User: The target is a t-SNARE coiled-coil homology domain-containing protein from a Gammaproteobacteria bacterium, and the binder is a nanobody.
Target sequence: MKSFKEQLEEIEERVKASNATRKKLSKKLDRQHAADLNLKVKNVITDLDNLAWKLENQIDITGHENEVKNVTSQIDKIISDSKKLQNDLKKTTKALMK
Starting nanobody sequence: DVQLVESGGGLVHPGGSLRLSCAASGRTSSLKRMGWFRQAPGKDREFVAAISWFVENKYYADSVQGRFTISRDNDKNSVYLQMNSLKPEDTAVYYCAAEHRGQVSSVHRLFAYWGRGTQVTVSS

Co-folded model of the target and the binder:
């Protein structure tokens, strides 16, 4: 998997590179890469929400409700932080593309 | 906190459809999930469907999977339950419910806020 830095470094520049067609293709690829990065964060959030659901509703937690709530509270915080990350990533990738 | 008002219940023949609505008011920005539970006479309340408020995750009881669809309208702070292919065993009082982020009030993995319920009757 290419790192975020490696993907951005694939964007080439050149003193003479002012080809409108080449710029359109490069921007299309950048939008695809940005969408993939944002999808990866969305998938983490989705999986964490599902994990919390299973802990709260699909497993017999009788006698351990407080321990489970402690874990799901931590999951809720991670989801909240990940949504902030998702928003910041969208802003960053948009700024990098122009 | 959050107030929940249900509507859309009624009497239908087997195979029919109904759409339940639930309007939420108050502190909706801290909602974690909203959903539907039902209780038939002489039976325990059972989970029907839930939807995460800020993520597009939907959850269904096995008994309604494929027949019921939950959805939400964030602009109207509303959650809907489309019930198709209704059967007599779907007869129950349906309750809208909401779960808050960080809520510690429920002992039985139940949602903390509840509506008053709406009757759904499926009878020939």
């Amino acid at each position: 998997m290419k790192s975020f830095k490696e993907q951005l470094e694939e964007i080439e520049e050149r003193v003479k590179a002012s080809n409108a067609t080449r710029k359109k293709l490069s921007k299309k690829l950048d939008r695809q890469h940005a969408a993939d990065l944002n999808l990866k964060v969305k998938n983490v959030i989705t999986d964490l929400d599902n994990l919390a659901w299973k802990l709260e509703n699909q497993i017999d937690i009788t006698g351990h409700e407080n321990e489970v709530k402690n874990v799901t509270s931590q999951i809720d915080k991670i989801i909240s932080d990940s949504k902030k990350l998702q928003n910041d990533l969208k802003k960053t990738t948009k700024a990098l593309m122009k | 906190d959050v107030q929940l008002v249900e509507s859309g219940g009624g009497l239908v023949h087997p195979g029919g459809s109904l759409r339940l609505s639930c309007a939420a008011s108050g502190r909706t920005s801290s909602l974690k999930r909203m959903g539907w539970f039902r209780q038939a006479p002489g039976k325990d309340r059972e989970f029907v469907a839930a939807i995460s408020w800020f993520v597009e995750n939907k959850y269904y009881a096995d008994s309604v999977q494929g027949r019921f669809t939950i959805s939400r309208d964030n602009d109207k702070n509303s959650v809907y339950l489309q019930m198709n292919s209704l059967k007599p065993e779907d007869t129950a009082v349906y309750y809208c419910a909401a779960e808050h982020r960080g809520q510690v009030s429920s002992v039985h993995r139940l949602f903390a806020y509840w509506g008053r319920g709406t009757q759904v009757t499926v009878s020939s």
Which part of the target does the nanobody sit on?

Advisor: It sits on two helical stretches and the loop between them. The first helix offers I45, T46, D49, N50, W53, E56 and N57; the loop offers D60 to T62; the second helix offers E65, V68, K69, D76, I79 and K83. The patch is rich in acids, with one large aromatic, W53, in its midst. Residues are numbered straight along each chain, not by an antibody scheme. Everything said here about poses and binding is computed by a structure prediction model, not measured, and real binding may differ.

User: Take R33->M, S52->G, F54->L and R109->F together. In the starting design, R33 in CDR1 forms salt bridges with target D49 and E56 and lies against W53. In CDR2, S52 hydrogen-bonds to D49 and F54 rests on K83. R109 in CDR3 bonds to the backbone of E56. Is this mutant a tighter or a looser binder?

Advisor: Looser, by a wide margin, according to the prediction. The model finds no dependable placement for it, so new contacts can't be read. One likely factor is that M33 has no charge to offer the two acids. The starting design stays the current lead.

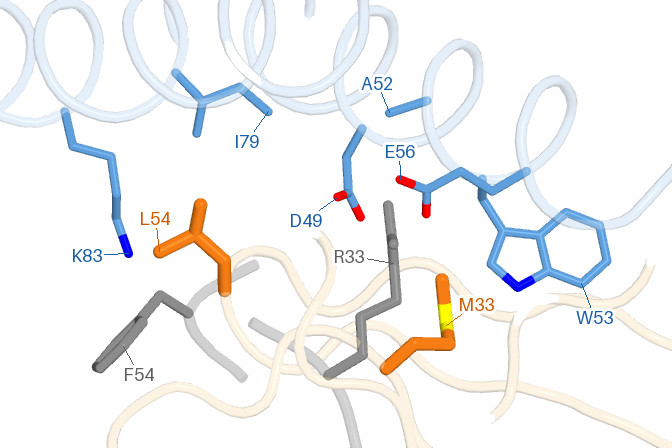
Close-up of R33->M and F54->L, with the old side chain in gray, the new one in orange and target residues D49, A52, W53, E56, I79 and K83 in blue. Dashes in these pictures mark polar contacts in a single prediction; only those that persist from model to model count as bonds in the text.

User: Next come S52->K, Y59->F, V107->I and R109->G. Y59, in CDR2, hydrogen-bonds to target D49 and packs against N50 and W53. S52 bonds to D49, R109 to the backbone of E56, and V107 only grazes E65. Does this mutant leave the affinity intact?

Advisor: No, affinity is predicted to drop steeply, and the current lead is unchanged. Again the pose is too uncertain to give contacts. Phenylalanine lacks the hydroxyl that tyrosine can use in a hydrogen bond, which may contribute, but four replacements arrive at once and none can be singled out.

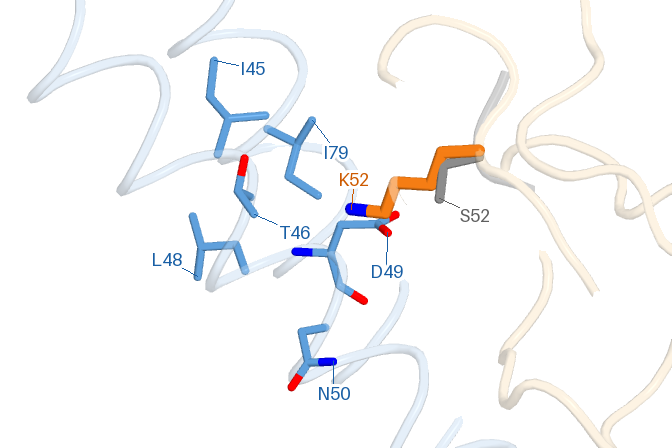
Close-up of S52->K, laid onto the earlier design's pose, with target residues I45, T46, L48, D49, N50 and I79.

User: Now a smaller set: R33->I with G102->N. R33 holds target D49 and E56 through its charge, while G102, in CDR3, just brushes D76. Hypothetically, would this make the binder worse or better?

Advisor: Worse, and by a lot, in the model's estimate. No reliable interface emerges, and the lead stands. Isoleucine, like methionine, is uncharged, so the loss of attraction to the acids is a reasonable suspect, though N102 may share the blame.

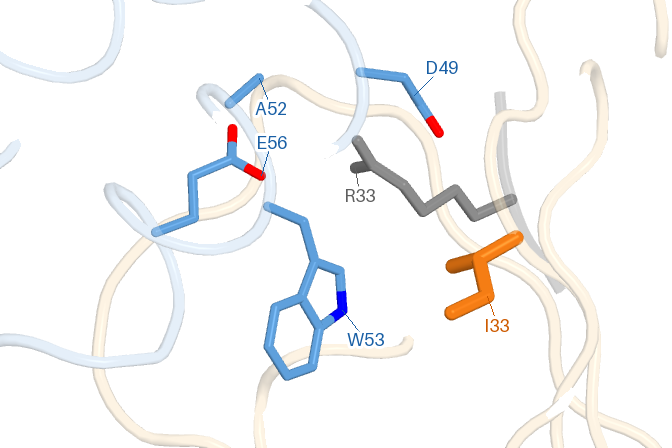
Close-up of R33->I, with target residues D49, A52, W53 and E56.

User: What about S52->H, V55->L, R101->H and F111->R? S52 bonds to target D49, V55 in CDR2 packs on I45, R101 in CDR3 lies against D76, and F111 in CDR3 lies against W53. Does this mutant hold on more tightly?

Advisor: Seemingly not; its grip is expected to loosen greatly, and the lead doesn't change. The new side chains have no trustworthy position. Arginine at 111 gives up an aromatic partner for W53, a possible cause, but the other three replacements can't be cleared.

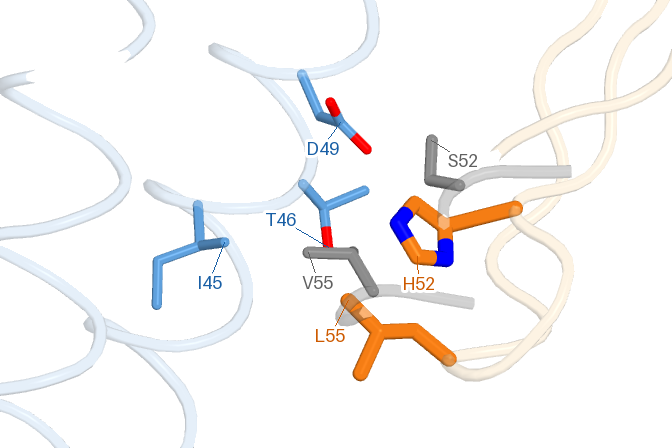
Close-up of V55->L and S52->H, with target residues I45, T46 and D49.

User: Suppose S52->H comes with L110->S instead. S52 has its hydrogen bond to target D49, and L110, in CDR3, has no lasting contact. Tighter or looser?

Advisor: Tighter, the model predicts, so both replacements are carried forward in a new current lead. H52 now packs on D49, and S110 lightly meets target E56 and N57. Elsewhere, the binder's own E56 gains a salt bridge with target K42, and Y59 adds a bond to the backbone of D49, while R33 loses one there. Histidine is larger than serine and still polar, which may suit the spot beside D49. The pair isn't separated, so neither gets sole credit.

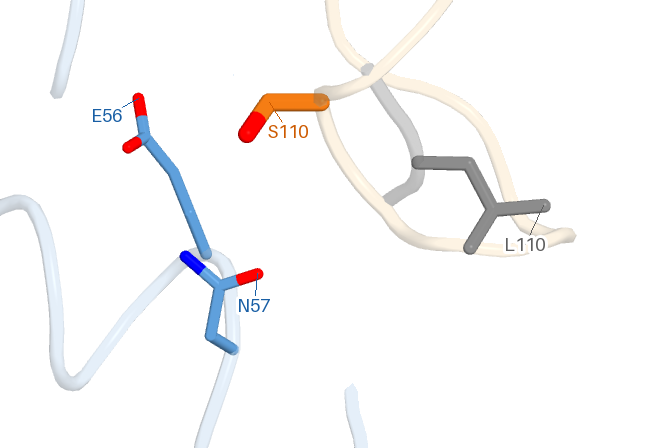
Close-up of L110->S, with target residues E56 and N57.

User: On that lead, try A50->Y and R109->Q. A50, in CDR2, packs against target W53. R109 now lies on E56 and N57 and bonds to the backbone of I59. Is affinity left intact?

Advisor: No, a severe drop is predicted, and the lead remains. The model can't place this mutant convincingly. Tyrosine is far bulkier than alanine and may crowd W53, but the loss of arginine's charge at 109 arrives with it.

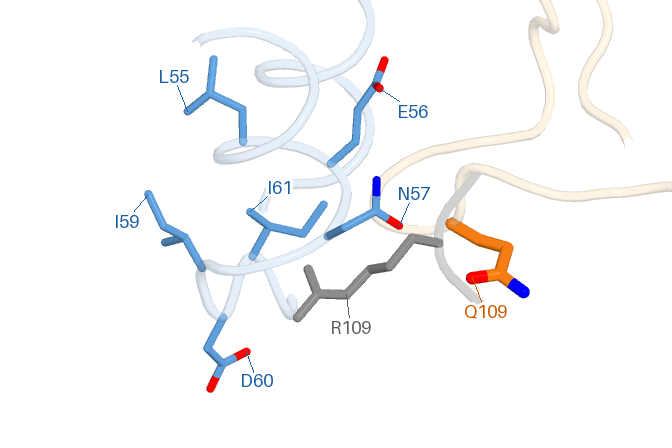
Close-up of R109->Q, laid onto the earlier design's pose, with target residues L55, E56, N57, I59, D60 and I61.

User: And G102->K with S110->Q? The backbone of G102 hydrogen-bonds to target K69, and S110 lightly touches E56 and N57. Would the binder be worse or better?

Advisor: Much worse, by the prediction, so neither is kept. There is no settled pose to inspect. Both new side chains are much larger than the old ones, and crowding is a fair guess.

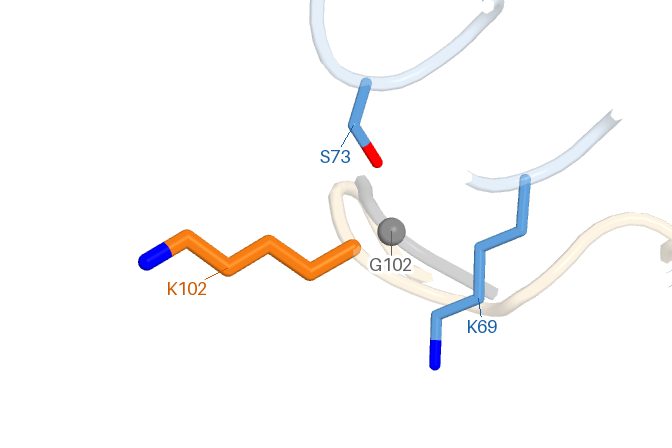
Close-up of G102->K, laid onto the earlier design's pose, with target residues K69 and S73.

User: Consider N57->F and Y59->E, both in CDR2. The binder's N57 bonds to target N50 and the backbone of T46, and packs on T46 and D49. Y59 bonds to D49 and N50 and packs on N50 and W53. Does this mutant hold on more tightly?

Advisor: Seemingly not; a far weaker grip is predicted, and the lead is kept. The interface can't be resolved with any confidence. Glutamate at 59 would put a negative charge near D49, where repulsion is likely, though F57 is also a drastic change.

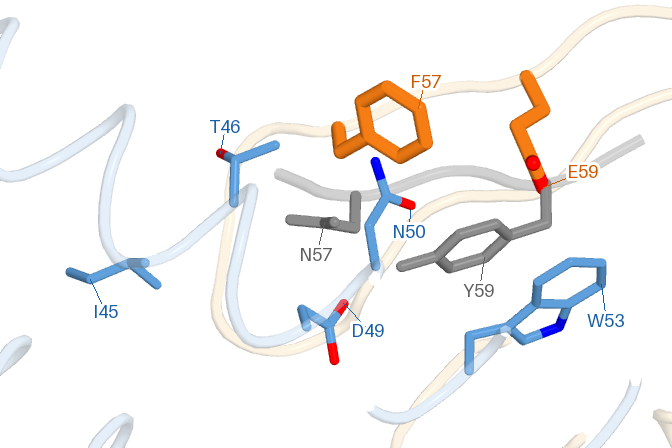
Close-up of N57->F and Y59->E, with target residues I45, T46, D49, N50 and W53.

User: Then Y59->D, R101->G, S110->V and F111->V. Y59 has the bonds and packing just described, R101 hardly touches target D76, S110 skims E56 and N57, and F111 packs on W53. Tighter or looser than the lead?

Advisor: Looser, and heavily so, in the computed ranking; the lead holds its place. Its contacts are left undefined. This set removes both aromatic rings, at 59 and 111, that pack on W53, a plausible reason for the fall, but the four effects are not separated.

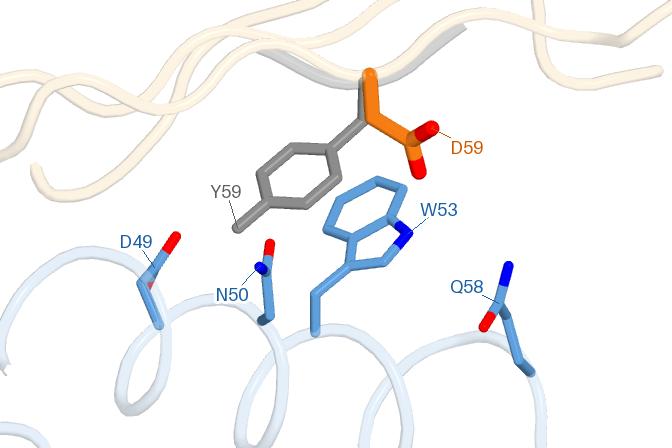
Close-up of Y59->D, laid onto the earlier design's pose, with target residues D49, N50, W53 and Q58.

User: How about K32->N and F111->W? K32, in CDR1, forms salt bridges with target E56 and D76, and F111 packs on W53. Does affinity survive?

Advisor: No, it is expected to fall sharply, and the lead is unchanged. The model offers no firm pose. Asparagine has no charge to match the two acids, a likely weakness. Whether the larger ring at 111 also hurts can't be told from this pair.

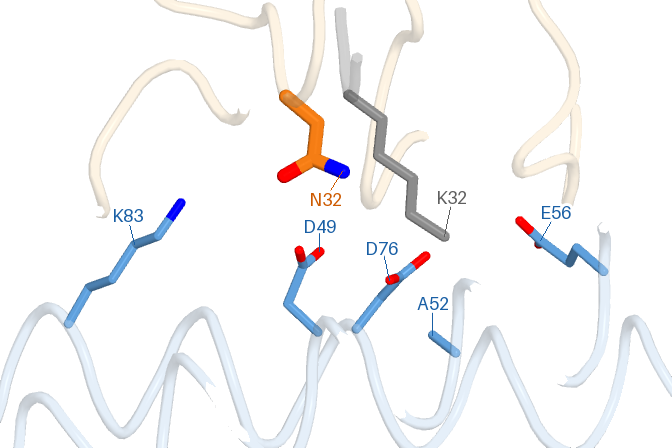
Close-up of K32->N, with target residues D49, A52, E56, D76 and K83.

User: Take F54->I and R101->F. In the current lead both old residues make only slight contact, F54 with target K83 and R101 with D76. Worse or better?

Advisor: Neither; predicted affinity is about the same, so the lead isn't replaced. I54 still only skims K83, while F101 now packs on D76. The extra contact at 101 brings no visible gain here, perhaps because an uncharged ring has little special attraction to an acid.

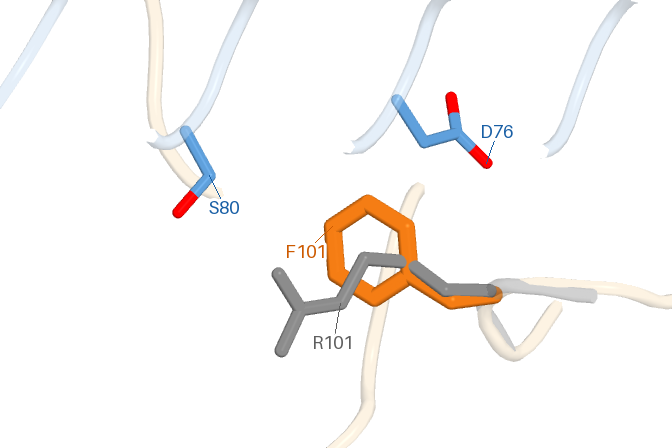
Close-up of R101->F, with target residues D76 and S80.

User: What of V104->F and S106->G, both in CDR3? V104 packs on target K69, and S106 on E65. Is the grip tighter?

Advisor: Seemingly not; the grip is modelled as about equal, and the lead stays. F104 spreads over E56, I61, E65 and K69, while G106 loses its steady contact. The larger surface at one position may be offset by the loss at the other.

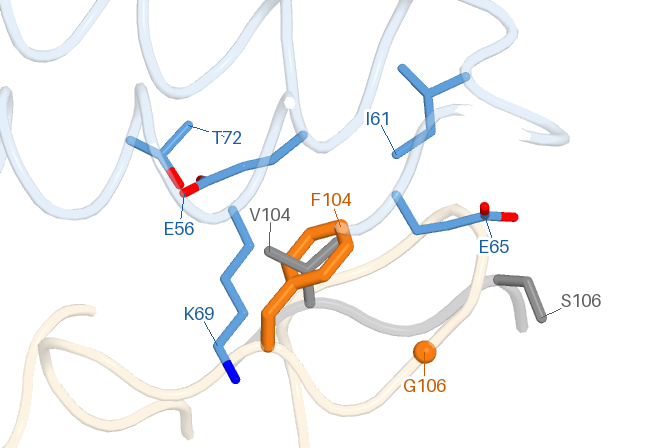
Close-up of V104->F and S106->G, with target residues E56, I61, E65, K69 and T72.

User: Now R33->V with Y59->D. R33 has salt bridges to target D49 and E56 and packs on W53; Y59 bonds to D49 and N50 and packs on N50 and W53. Tighter or looser?

Advisor: Looser by far, on the model's reckoning, and neither is adopted. No contacts can be listed with confidence. The pair removes a positive charge and adds a negative one near target acids, so a less favorable charge balance is the natural inference.

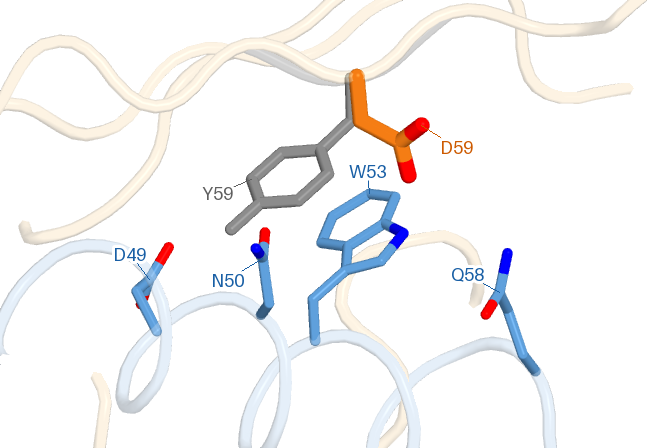
Close-up of Y59->D, laid onto the earlier design's pose, with target residues D49, N50, W53 and Q58.

User: And Y59->N with R109->H? Y59 has those same contacts, and R109 packs on target E56 and N57 and bonds to the backbone of I59. Does affinity stay intact?

Advisor: No, it is predicted to drop, though less drastically than in the mutants with no clear pose; the lead remains. N59 still packs on W53 but loses the bonds to D49 and N50. H109 bonds to the backbone of E56 and N57. The binder's N57 gains a bond to D49 but gives up its contacts with T46. The smaller, non-aromatic side chain at 59 probably covers less of the target, though H109 may matter too.

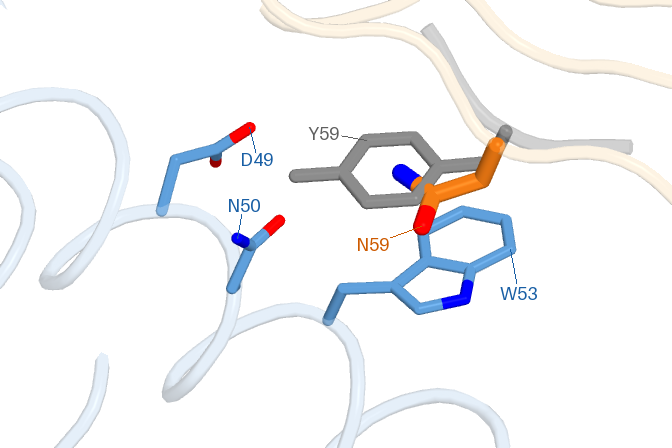
Close-up of Y59->N, with target residues D49, N50 and W53.

User: Suppose V55->I is joined by R101->F. V55 packs on target I45, and R101 barely reaches D76. Would that be worse or better?

Advisor: Better, the prediction says, and both replacements enter the new current lead. I55 packs on I45, D49, I79 and K83, and F101 on D76. In CDR3, V104 also reaches V68, and S106 reaches I61 and T62. Isoleucine's extra bulk may let it cover more of the target. F101 made no visible difference beside I54, which hints at a role for I55 but doesn't prove it.

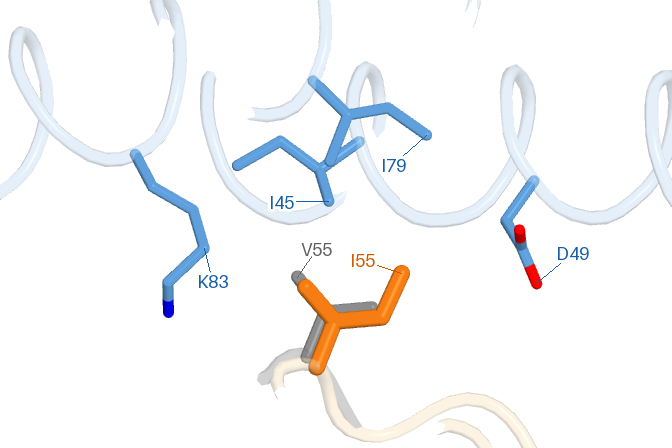
Close-up of V55->I, with target residues I45, D49, I79 and K83.

User: Next, Q103->E and V107->P, in CDR3. Neither old residue has a steady target contact in this lead. Does the mutant hold on more tightly?

Advisor: Seemingly not; its grip is predicted to loosen, and the lead is kept. The new residues make no steady contact either. Elsewhere, V104 loses V68, S106 loses I61, and the binder's N57 trades packing on D49 for a hydrogen bond to it. These shifts don't explain the result clearly.

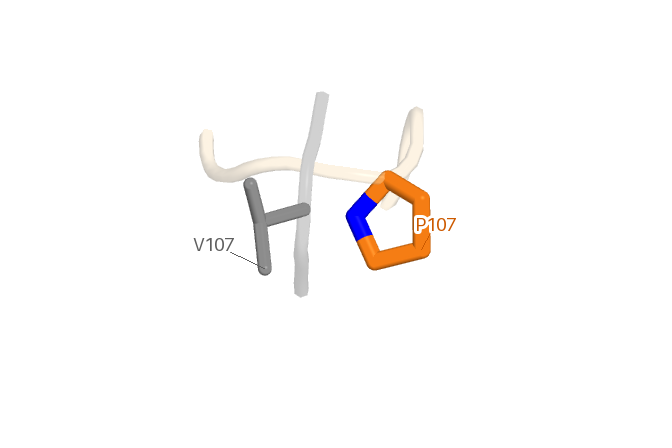
Close-up of V107->P, with no target residue close enough to be drawn.

User: What about N57->Y and R109->L? The binder's N57 bonds to the backbone of target T46 and packs on T46 and D49. R109 packs on target N57 and bonds to its backbone. Tighter or looser?

Advisor: Much looser, as computed, so the lead stands. The pose is too doubtful to describe. Tyrosine is much larger than asparagine and may not fit between T46 and D49, but L109 could be equally at fault.

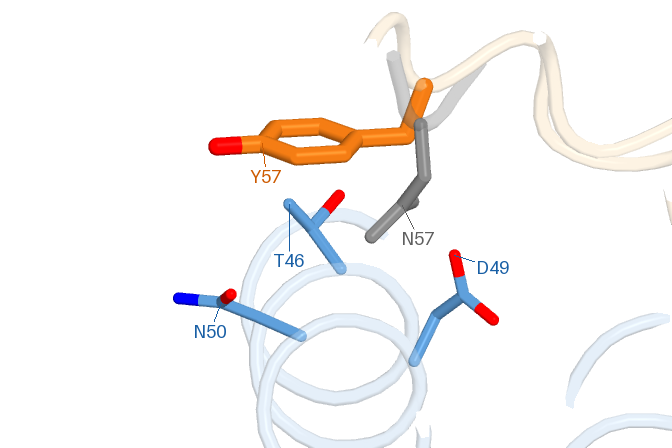
Close-up of N57->Y, with target residues T46, D49 and N50.

User: Try R33->G, F101->G, G102->E and S110->K. R33 pairs with target D49 and E56, F101 packs on D76, the backbone of G102 bonds to K69, and S110 skims E56 and N57. Is affinity intact?

Advisor: No, a very large loss is predicted, and nothing is carried forward. The model gives no usable interface. Glycine at 33 removes both charge and bulk facing the acids, a probable part of the trouble, with three other changes alongside.

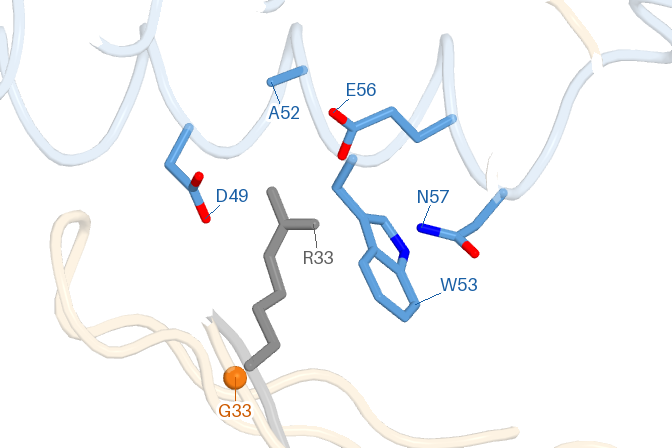
Close-up of R33->G, laid onto the earlier design's pose, with target residues D49, A52, W53, E56 and N57.

User: And L31->I, K58->T, E99->R and S105->P? L31 in CDR1 and K58 in CDR2 have no steady contact. In CDR3, E99 sits near target E56, a like charge, and S105 just grazes E65. Worse or better?

Advisor: Better, by prediction, and all four join the lead. R99 packs on target E56 and forms a salt bridge with it, while P105 packs on I61, V68 and K69. V104 gains E65 but loses V68, the backbone bond from G102 to K69 goes, and so does the salt bridge from the binder's E56 to K42. Swapping repulsion for attraction at 99 is a sensible explanation, but the four are never tested apart. I31 and T58 still touch nothing steadily.

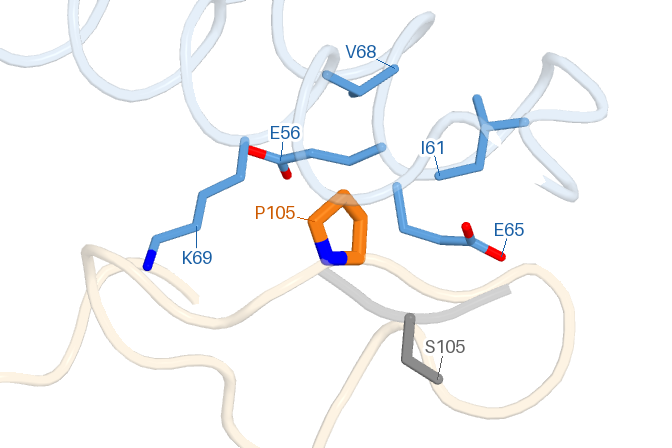
Close-up of S105->P, with target residues E56, I61, E65, V68 and K69.

User: Which design ends up best, and how does it compare with the start?

Advisor: The best is this last lead, with L31->I, S52->H, V55->I, K58->T, E99->R, R101->F, S105->P and L110->S. It is predicted to bind far better than the start, with moderate confidence in its interface.
Final nanobody sequence: DVQLVESGGGLVHPGGSLRLSCAASGRTSSIKRMGWFRQAPGKDREFVAAIHWFIENTYYADSVQGRFTISRDNDKNSVYLQMNSLKPEDTAVYYCAARHFGQVPSVHRSFAYWGRGTQVTVSS

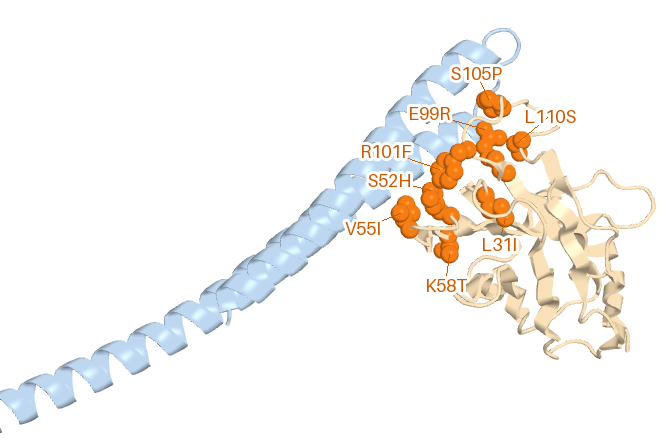
The whole final complex, with the target in pale blue, the binder in pale orange and the side chains that differ from the start as orange spheres.

User: So what does this target want from a binder?

Advisor: The predictions favor positive charge facing the acids: K32 toward target E56 and D76, R33 toward D49 and E56, and R99 toward E56. Every uncharged replacement at 33 comes with a steep predicted loss, though always in company. Around W53, they favor the aromatics Y59 and F111 beside a small A50. At 59, losing the hydroxyl, the ring or both never helps, and an acid near D49 looks especially unwise.

The binder's N57 seems best left modest and polar, as both large aromatics fare badly there. H52 and I55 appear in improved designs, but H52 also appears in a poor one, so its neighbors matter. In CDR3, F101, V104 and P105 cover the second helix and nearby loop; F101 looks useful only in some combinations. Bulkier side chains at G102 and S110 are best avoided. R109 is a puzzle: all five replacements accompany predicted losses, yet it has no listed contact in the final pose, so keeping it is the cautious choice. Since most replacements are tested in groups, these are leanings, not rules.